Target, a PilZ domain-containing protein: MDDERRSDRRVGVNLSTRWRGVTGSHEGRIEDLSVNGCFVNTKGAADVGEIISLLIKRPSGQWLPLRGKVVSTQQLVGFSLSFSILDEKEQQSLRELVEIHA

Starting nanobody, numbered sequentially along the chain: QVKLEESGGGLVQAGGSLRLSCAASGSTSSIYMTGWFRQAPGKEREFVADIKWISGYGYYADSVKGRFTIYRDNYKNTVYLQMNSLKPEDTAVYYCNAISAGGASFYWGQGTQVTVSS

Predicted complex (target, then binder):
């Protein structure tokens, strides 16, 4: 299959997430997603520059494990992540997830 | 359930080396990544390095690149952090953390103290 999508394409989603930062483990929703990052809607707090461990629940029910760096925060709403170091398998999983929601 | 046990911390002079170990036991087949974080007195816990179990691919915080190496023993469920050219600012409690994808879970060890004297 010829997938010509750009790595920076960002799509609207509504996927369950669990994440862990310095303040502990939290839950939330992924509200937008690209192969390079996402926005996490959550009650948990994180600071810009913080490295987050993240599990995104795929439509299949399987969890996609990632790490990301907080690049911006939106007070009382959540934060944006830039994904840290993606291997080829993670990149492919993200491309597929973005494609389903396109 | 996964249990993580850190060891190898201690007191060392600046410029010296230490190797930390993070031994995993229990249901270890679901572990995807293991990493190291550290917390200095009065500071928040910060990321140091991580490694993906299958690929062996490691990632490092900018402050430790070139000095620290994370690796996994192929025959053990143990992840190591080799710390070279240690500086006083590396003084912290070092914690290992594992991500289990199958159980949607995060696990922490108890921590090991590293003290770097000038």
């Amino acid at each position: 299959m010829d997938d010509e999508r750009r790595s920076d394409r960002r799509v609207g989603v509504n996927l369950s997430t669990r994440w862990r930062g310095v303040t502990g483990s939290h839950e939330g929703r992924i509200e937008d997603l690209s192969v390079n990052g996402c926005f996490v809607n959550t009650k948990g707090a994180a600071d810009v520059g913080e490295i987050i461990s993240l599990l995104i629940k795929r439509p299949s029910g399987q969890w996609l494990p990632l790490r990301g760096k907080v690049v911006s925060t939106q007070q009382l709403v959540g934060f944006s992540l830039s994904f840290s170091i993606l291997d080829e398998k993670e990149q492919q999983s993200l491309r597929e997830l973005v494609e389903i929601h396109a | 359930q996964v249990k993580l046990e850190e060891s190898g911390g201690g007191l060392v002079q600046a410029g010296g080396s230490l190797r930390l170990s993070c031994a995993a036991s229990g249901s270890t087949s679901s572990i995807y990544m293991t990493g190291w974080f550290r917390q200095a007195p009065g500071k928040e816990r910060e990321f140091v390095a991580d490694i993906k179990w299958i690929s062996g691919y490691g990632y490092y915080a900018d402050s430790v690149k070139g000095r620290f190496t994370i690796y996994r023993d192929n025959y053990k469920n143990t992840v190591y952090l080799q710390m070279n050219s240690l500086k006083p600012e590396d003084t912290a409690v070092y914690y290992c953390n594992a991500i289990s994808a199958g159980g949607a879970s995060f696990y922490w060890g108890q921590g090991t103290q590293v003290t770097v004297s000038s």

All structures and binding outcomes described here were predicted by computation rather than measured.

The first candidate carried Gly58 to Leu in CDR2 and Ile99 to Pro in CDR3. Gly58 had no stable target contact, whereas Ile99 lay against target Ser53, Leu55 and Arg67. The pair was predicted to be neutral, and the starting design remained the reference. Leu58 found no partner, while Pro99 met target Pro65 and Arg67, perhaps an even exchange of contacts.

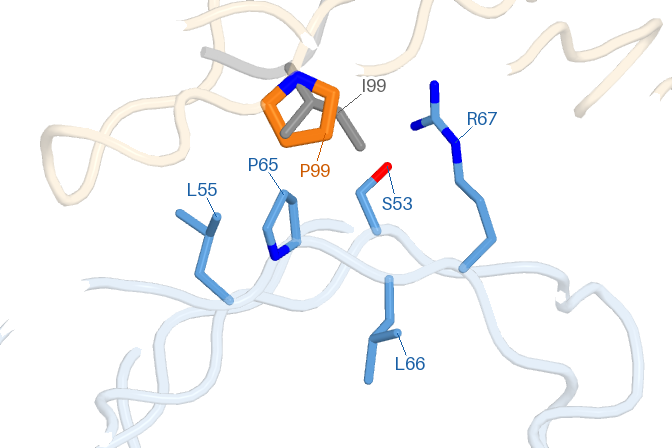
Ile99 to Pro, with the old side chain gray, the new one orange, and target residues including Ser53, Leu55, Pro65 and Arg67 blue. In every panel, a dashed line is a polar contact in that particular model; the text goes by what most predictions agree on, which may be fewer bonds.

Tyr32 to Phe in CDR1 was combined with Asn97 to Arg in CDR3. Tyr32 touched target Pro65 and hydrogen-bonded to Glu90, while Asn97 grazed target Ser53 and Arg67. The calculation strongly disfavored this candidate. No reliable complex emerged, so loss of the hydroxyl and a new positive charge near target Arg67 both remained possible causes.

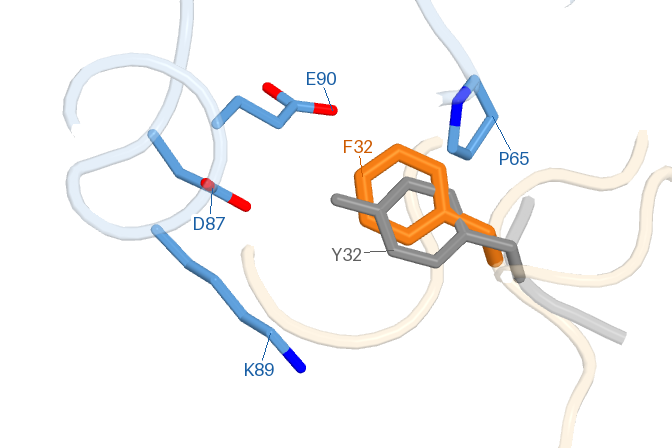
Tyr32 to Phe near target Pro65, Asp87 and Glu90.

Ala101 to Val enlarged a CDR3 residue that rested on target Pro65. The candidate ranked about level with the reference and was not kept. Valine contacted the same proline and reached nothing new.

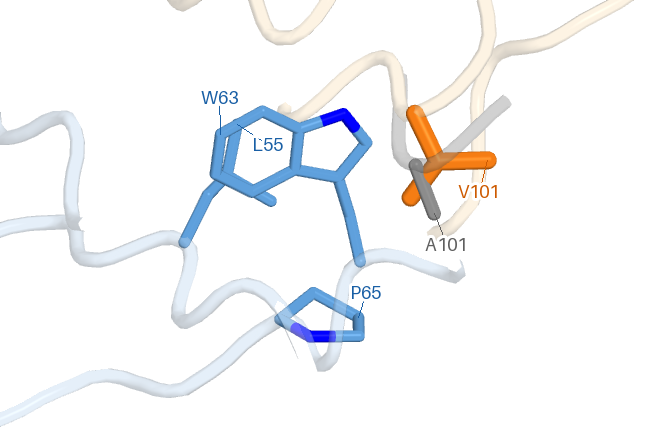
Ala101 to Val beside target Leu55, Trp63 and Pro65.

Ser100 to Asp placed a negative charge at a CDR3 position that only brushed target Leu55. It was predicted to be beneficial and entered the reference. Aspartate was equally peripheral, so direct contacts did not explain the gain; an effect on loop shape or a distant attraction to the target's arginines was possible.

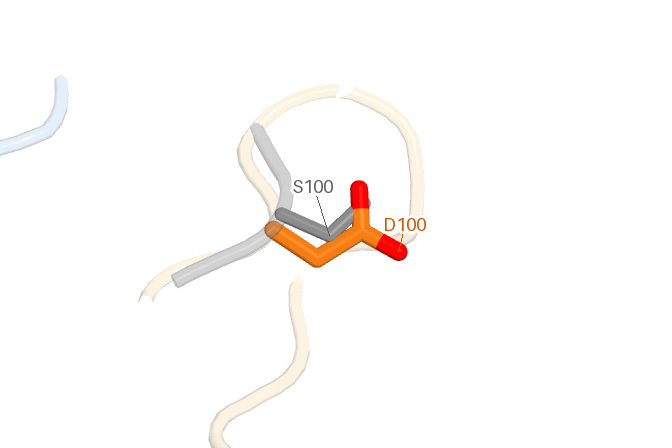
Ser100 to Asp, with no target residue close enough to draw.

Ala101 to Val returned, now with Ala104 to Gly in the same loop. Ala101 touched target Pro65; Ala104 touched target Trp63 and hydrogen-bonded through its backbone to target Arg18. This candidate ranked better and became the reference. Val101 and Gly104 kept these contacts except that with Trp63, and the nanobody shifted. Its framework Phe37 reached target Arg20 and Val22, and its Asp50 gained a salt bridge to Arg20, while some contacts with target Ile51 and Arg67 lapsed. Valine's earlier neutrality hinted that glycine allowed the shift, but glycine was not tested alone.

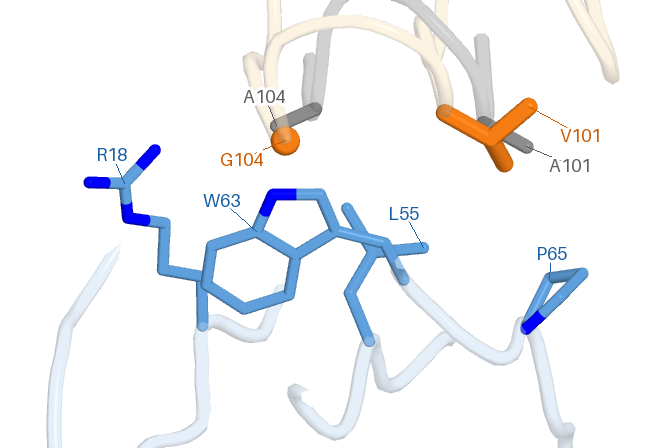
Ala101 to Val and Ala104 to Gly near target Arg18, Trp63 and Pro65.

Asp100 to Met replaced the acid at the fringe of target Leu55 with a nonpolar chain. The candidate was expected to be a much weaker binder. Methionine hardly engaged Leu55 either, and the salt bridge from binder Asp50 to target Arg20 disappeared, suggesting that Asp100 supported the interface indirectly.

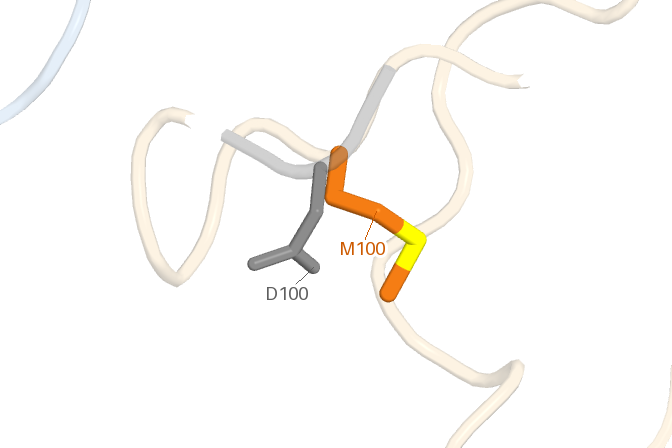
Asp100 to Met, with no target residue within drawing range.

Phe106 to Asp removed a CDR3 ring that spanned target Arg18, Trp19, Arg20, Ser25 and Leu55. The mutation was predicted to be neutral, and phenylalanine stayed. Aspartate lay against Arg20 and hydrogen-bonded to Ser25, polar interactions that may have offset the lost packing.

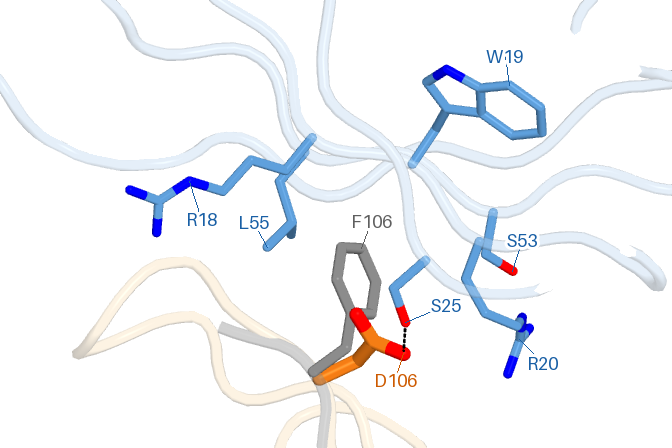
Phe106 to Asp among target Arg18, Trp19, Arg20 and Ser25.

Gly103 to Val and Gly104 to Tyr added side chains to CDR3 residues whose backbones hydrogen-bonded to target Arg18. Together they ranked far worse. Those bonds survived and Tyr104 reached target Trp63, but framework Phe37 lost target Val22, and framework Trp108 lost target Gly24 and Ser25. Bulk at either position may have displaced the framework.

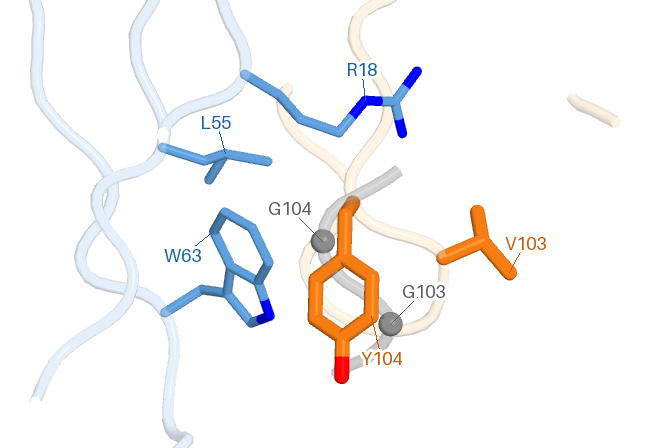
Gly103 to Val and Gly104 to Tyr near target Arg18, Leu55 and Trp63.

Gly104 to Arg was tried alone, again altering a residue bonded through its backbone to target Arg18. It was heavily disfavored by the calculation. Arginine kept the bond and packed against target Arg18, Leu55 and Trp63, but the nanobody moved, and its Phe37 and Asp50 left target Arg20. A large residue here seemed incompatible with the reference's orientation, despite making local contacts.

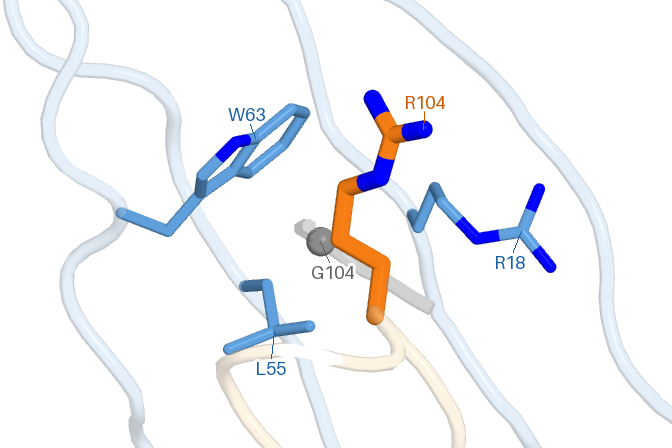
Gly104 to Arg beside target Arg18, Leu55 and Trp63.

Ile99 to Pro was revisited on its own, with isoleucine now resting only on target Leu55. This time it was predicted to be strongly deleterious. Proline still touched Leu55, but binder Phe37 lost target Val22, and binder Asp50 lost its bridge to target Arg20. Proline's rigid backbone may have suited the shifted orientation less than the original one.

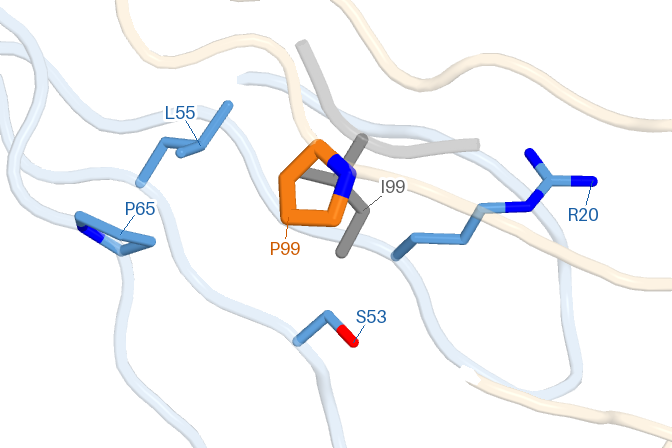
Ile99 to Pro near target Arg20, Ser53, Leu55 and Pro65.

Phe106 to Ser put a small polar residue where the ring covered target Arg18, Trp19, Arg20, Ser25 and Leu55. The candidate ranked far worse. Only a backbone hydrogen bond to Arg20 linked serine to the target, so it apparently surrendered the packing without the compensation that aspartate had offered.

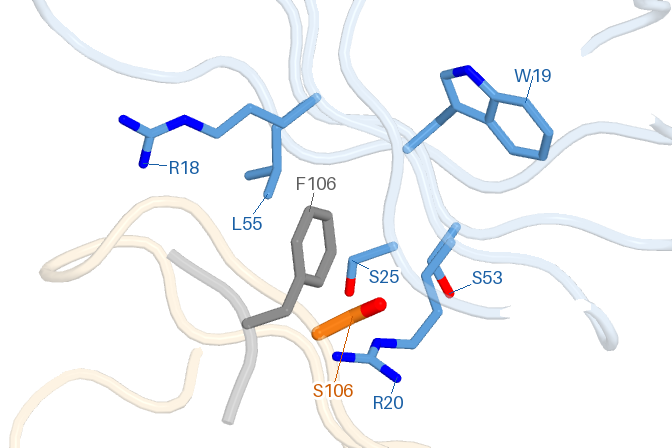
Phe106 to Ser among target Arg18, Trp19, Arg20 and Leu55.

Ile99 to Met exchanged the branched side chain on target Leu55 for a longer, flexible one. The calculation favored this candidate, which became the reference. Methionine extended across target Ser53, Leu55 and Pro65, while binder Phe106 traded target Ser25 for Ser53. Fuller coverage of this largely nonpolar strand surface probably accounted for the gain.

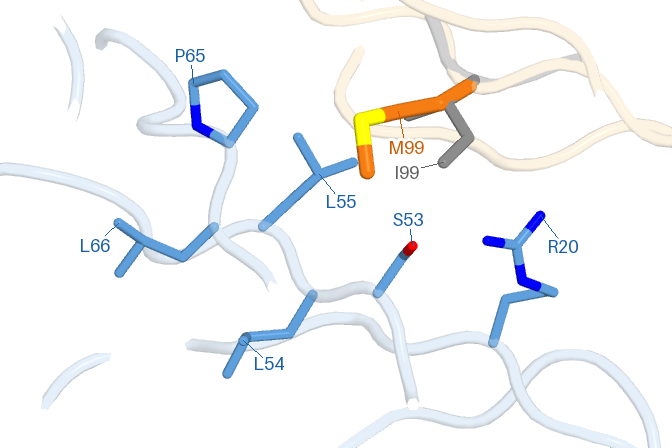
Ile99 to Met beside target Ser53, Leu55 and Pro65.

Ile54 to Lys changed a CDR2 residue with no persistent target partner. The ranking was essentially unchanged, and the mutation was set aside. Lysine also stayed clear of the target, consistent with a position outside the interface.

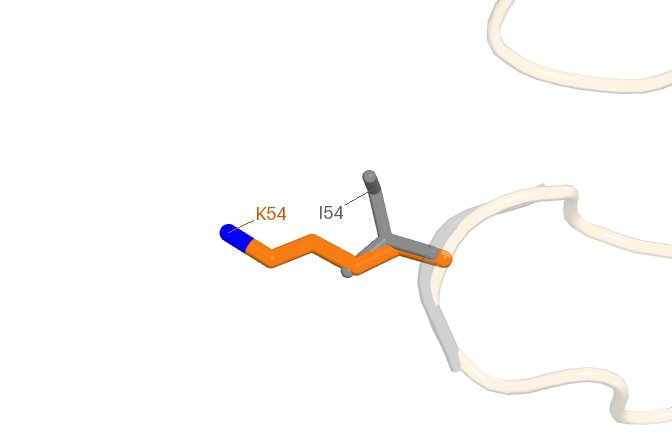
Ile54 to Lys, with no target residue near enough to show.

Phe106 to Glu substituted an acid for the ring, which now contacted target Arg18, Trp19, Arg20, Ser53 and Leu55. A much weaker binder was predicted. Glutamate formed a salt bridge to Arg20 and a hydrogen bond to target Ser25, but most of the packing vanished, and binder Lys52 and Tyr59 lost target Asp87 and Ile85, respectively. The contrast with aspartate could have reflected the longer side chain or the changed reference.

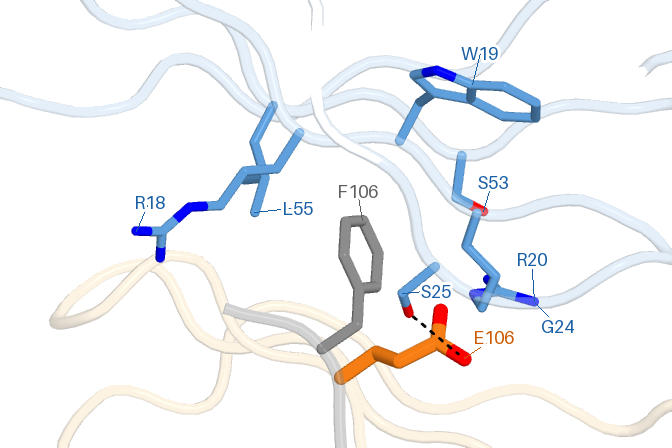
Phe106 to Glu among target Arg18, Arg20, Ser25 and Leu55.

Gly103 to Arg added a long, charged side chain where the backbone bonded to target Arg18. The calculation neither favored nor disfavored it, and glycine was retained. The backbone bond persisted. This tolerance suggested that Tyr104 had been the larger problem when paired with Val103, although valine was never isolated.

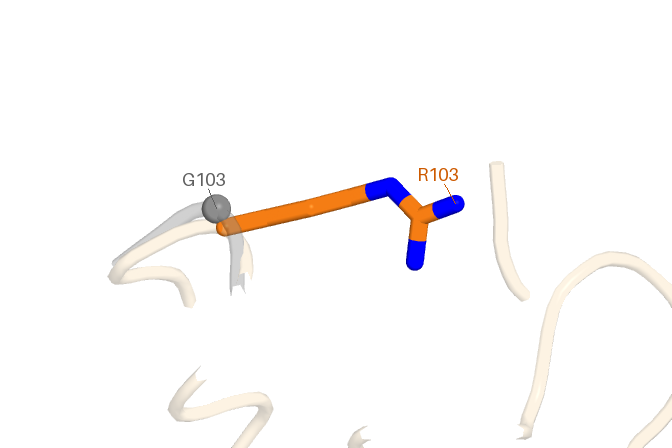
Gly103 to Arg, with no target residue close enough to appear.

Asn97 to Ser shortened a residue that by now touched and hydrogen-bonded to target Arg20. It was predicted to be neutral and was not adopted. Serine preserved both interactions, so a small polar side chain appeared sufficient.

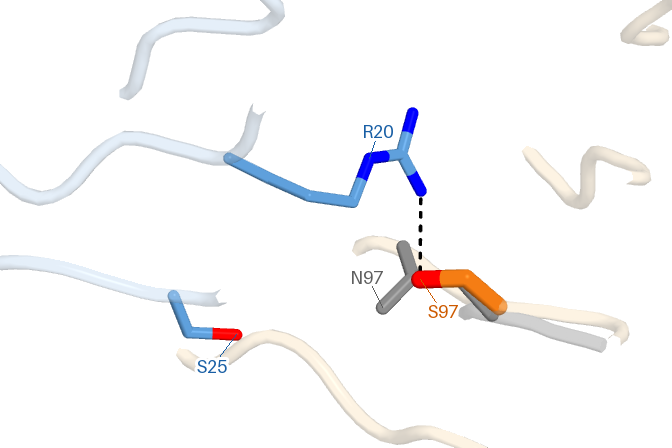
Asn97 to Ser near target Arg20 and Ser25.

Tyr59 to Arg replaced a CDR2 ring lying against target Arg67 and Ile85. This candidate was strongly disfavored. Arginine touched target Ile51 and Arg67 but left Ile85, and its charge sat close to target Arg20 and Arg67. Repulsion probably compounded the loss of aromatic packing.

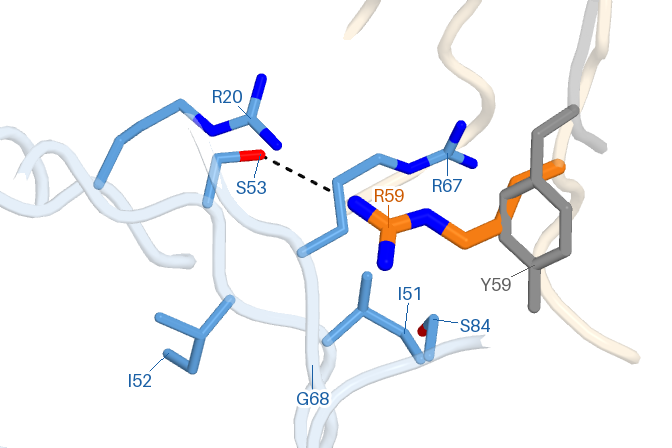
Tyr59 to Arg beside target Arg20, Ile51 and Arg67.

Asn97 to Gly removed the side chain that engaged target Arg20. The candidate ranked worse. Glycine offered only a backbone hydrogen bond to Arg20, and binder Trp108 lost target Gly24 and Ser25. Since serine had been tolerated, some side chain here seemed to help seat this edge of the interface.

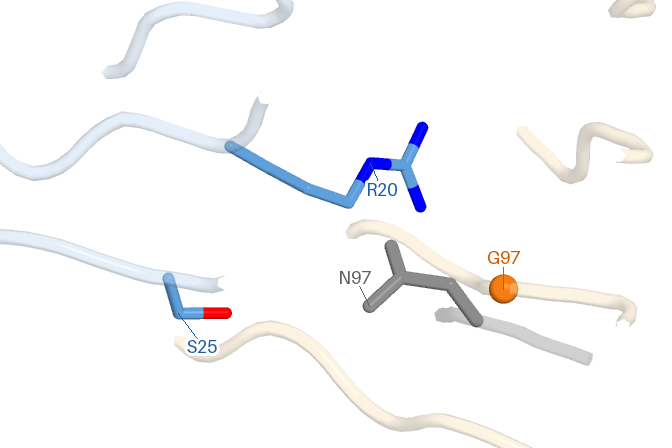
Asn97 to Gly near target Arg20 and Ser25.

The best design overall carried Ile99 to Met, Ser100 to Asp, Ala101 to Val and Ala104 to Gly. Its interface was modelled with confidence, and it was expected to be a much stronger binder than the starting nanobody.

Final sequence: QVKLEESGGGLVQAGGSLRLSCAASGSTSSIYMTGWFRQAPGKEREFVADIKWISGYGYYADSVKGRFTIYRDNYKNTVYLQMNSLKPEDTAVYYCNAMDVGGGSFYWGQGTQVTVSS

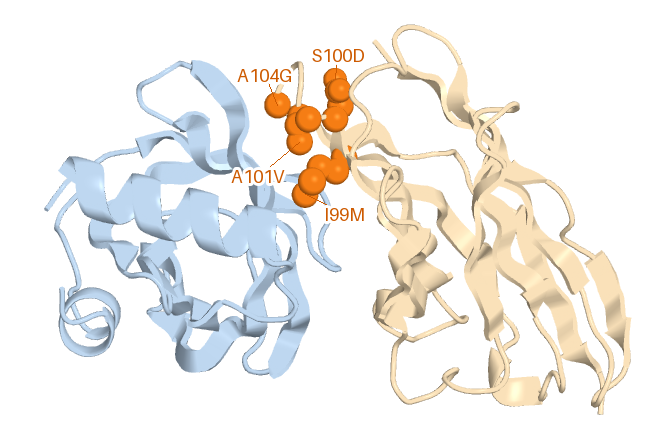
The final complex, with the target pale blue, the binder pale orange and the mutated side chains as orange spheres.

The predictions favored a binder that covered the target's strand surface and complemented its arginines. In CDR3, this meant flexible, nonpolar Met99 over target Ser53, Leu55 and Pro65, acidic Asp100, Val101 together with Gly104, and a small hydrogen-bonding residue, Asn or Ser, at position 97 against target Arg20. Aromatic Phe106 supplied broad packing, and of its replacements only aspartate was tolerated. Outside CDR3, binder Asp50 bridged target Arg20 and Arg67, binder Lys52 paired with target Asp87 and Glu90, and binder Tyr32, Phe37, Tyr59 and Trp108 provided aromatic contacts, although of these only Tyr59 was mutated alone.

The predictions disfavored bulk at binder position 104, positive charge at 59, methionine at 100, glycine at 97, serine or glutamate at 106, the combination of Phe32 and Arg97, and proline at 99 once the nanobody had shifted. New local contacts often failed to help when the framework lost its hold on the target around Arg20, Val22 and Ser25.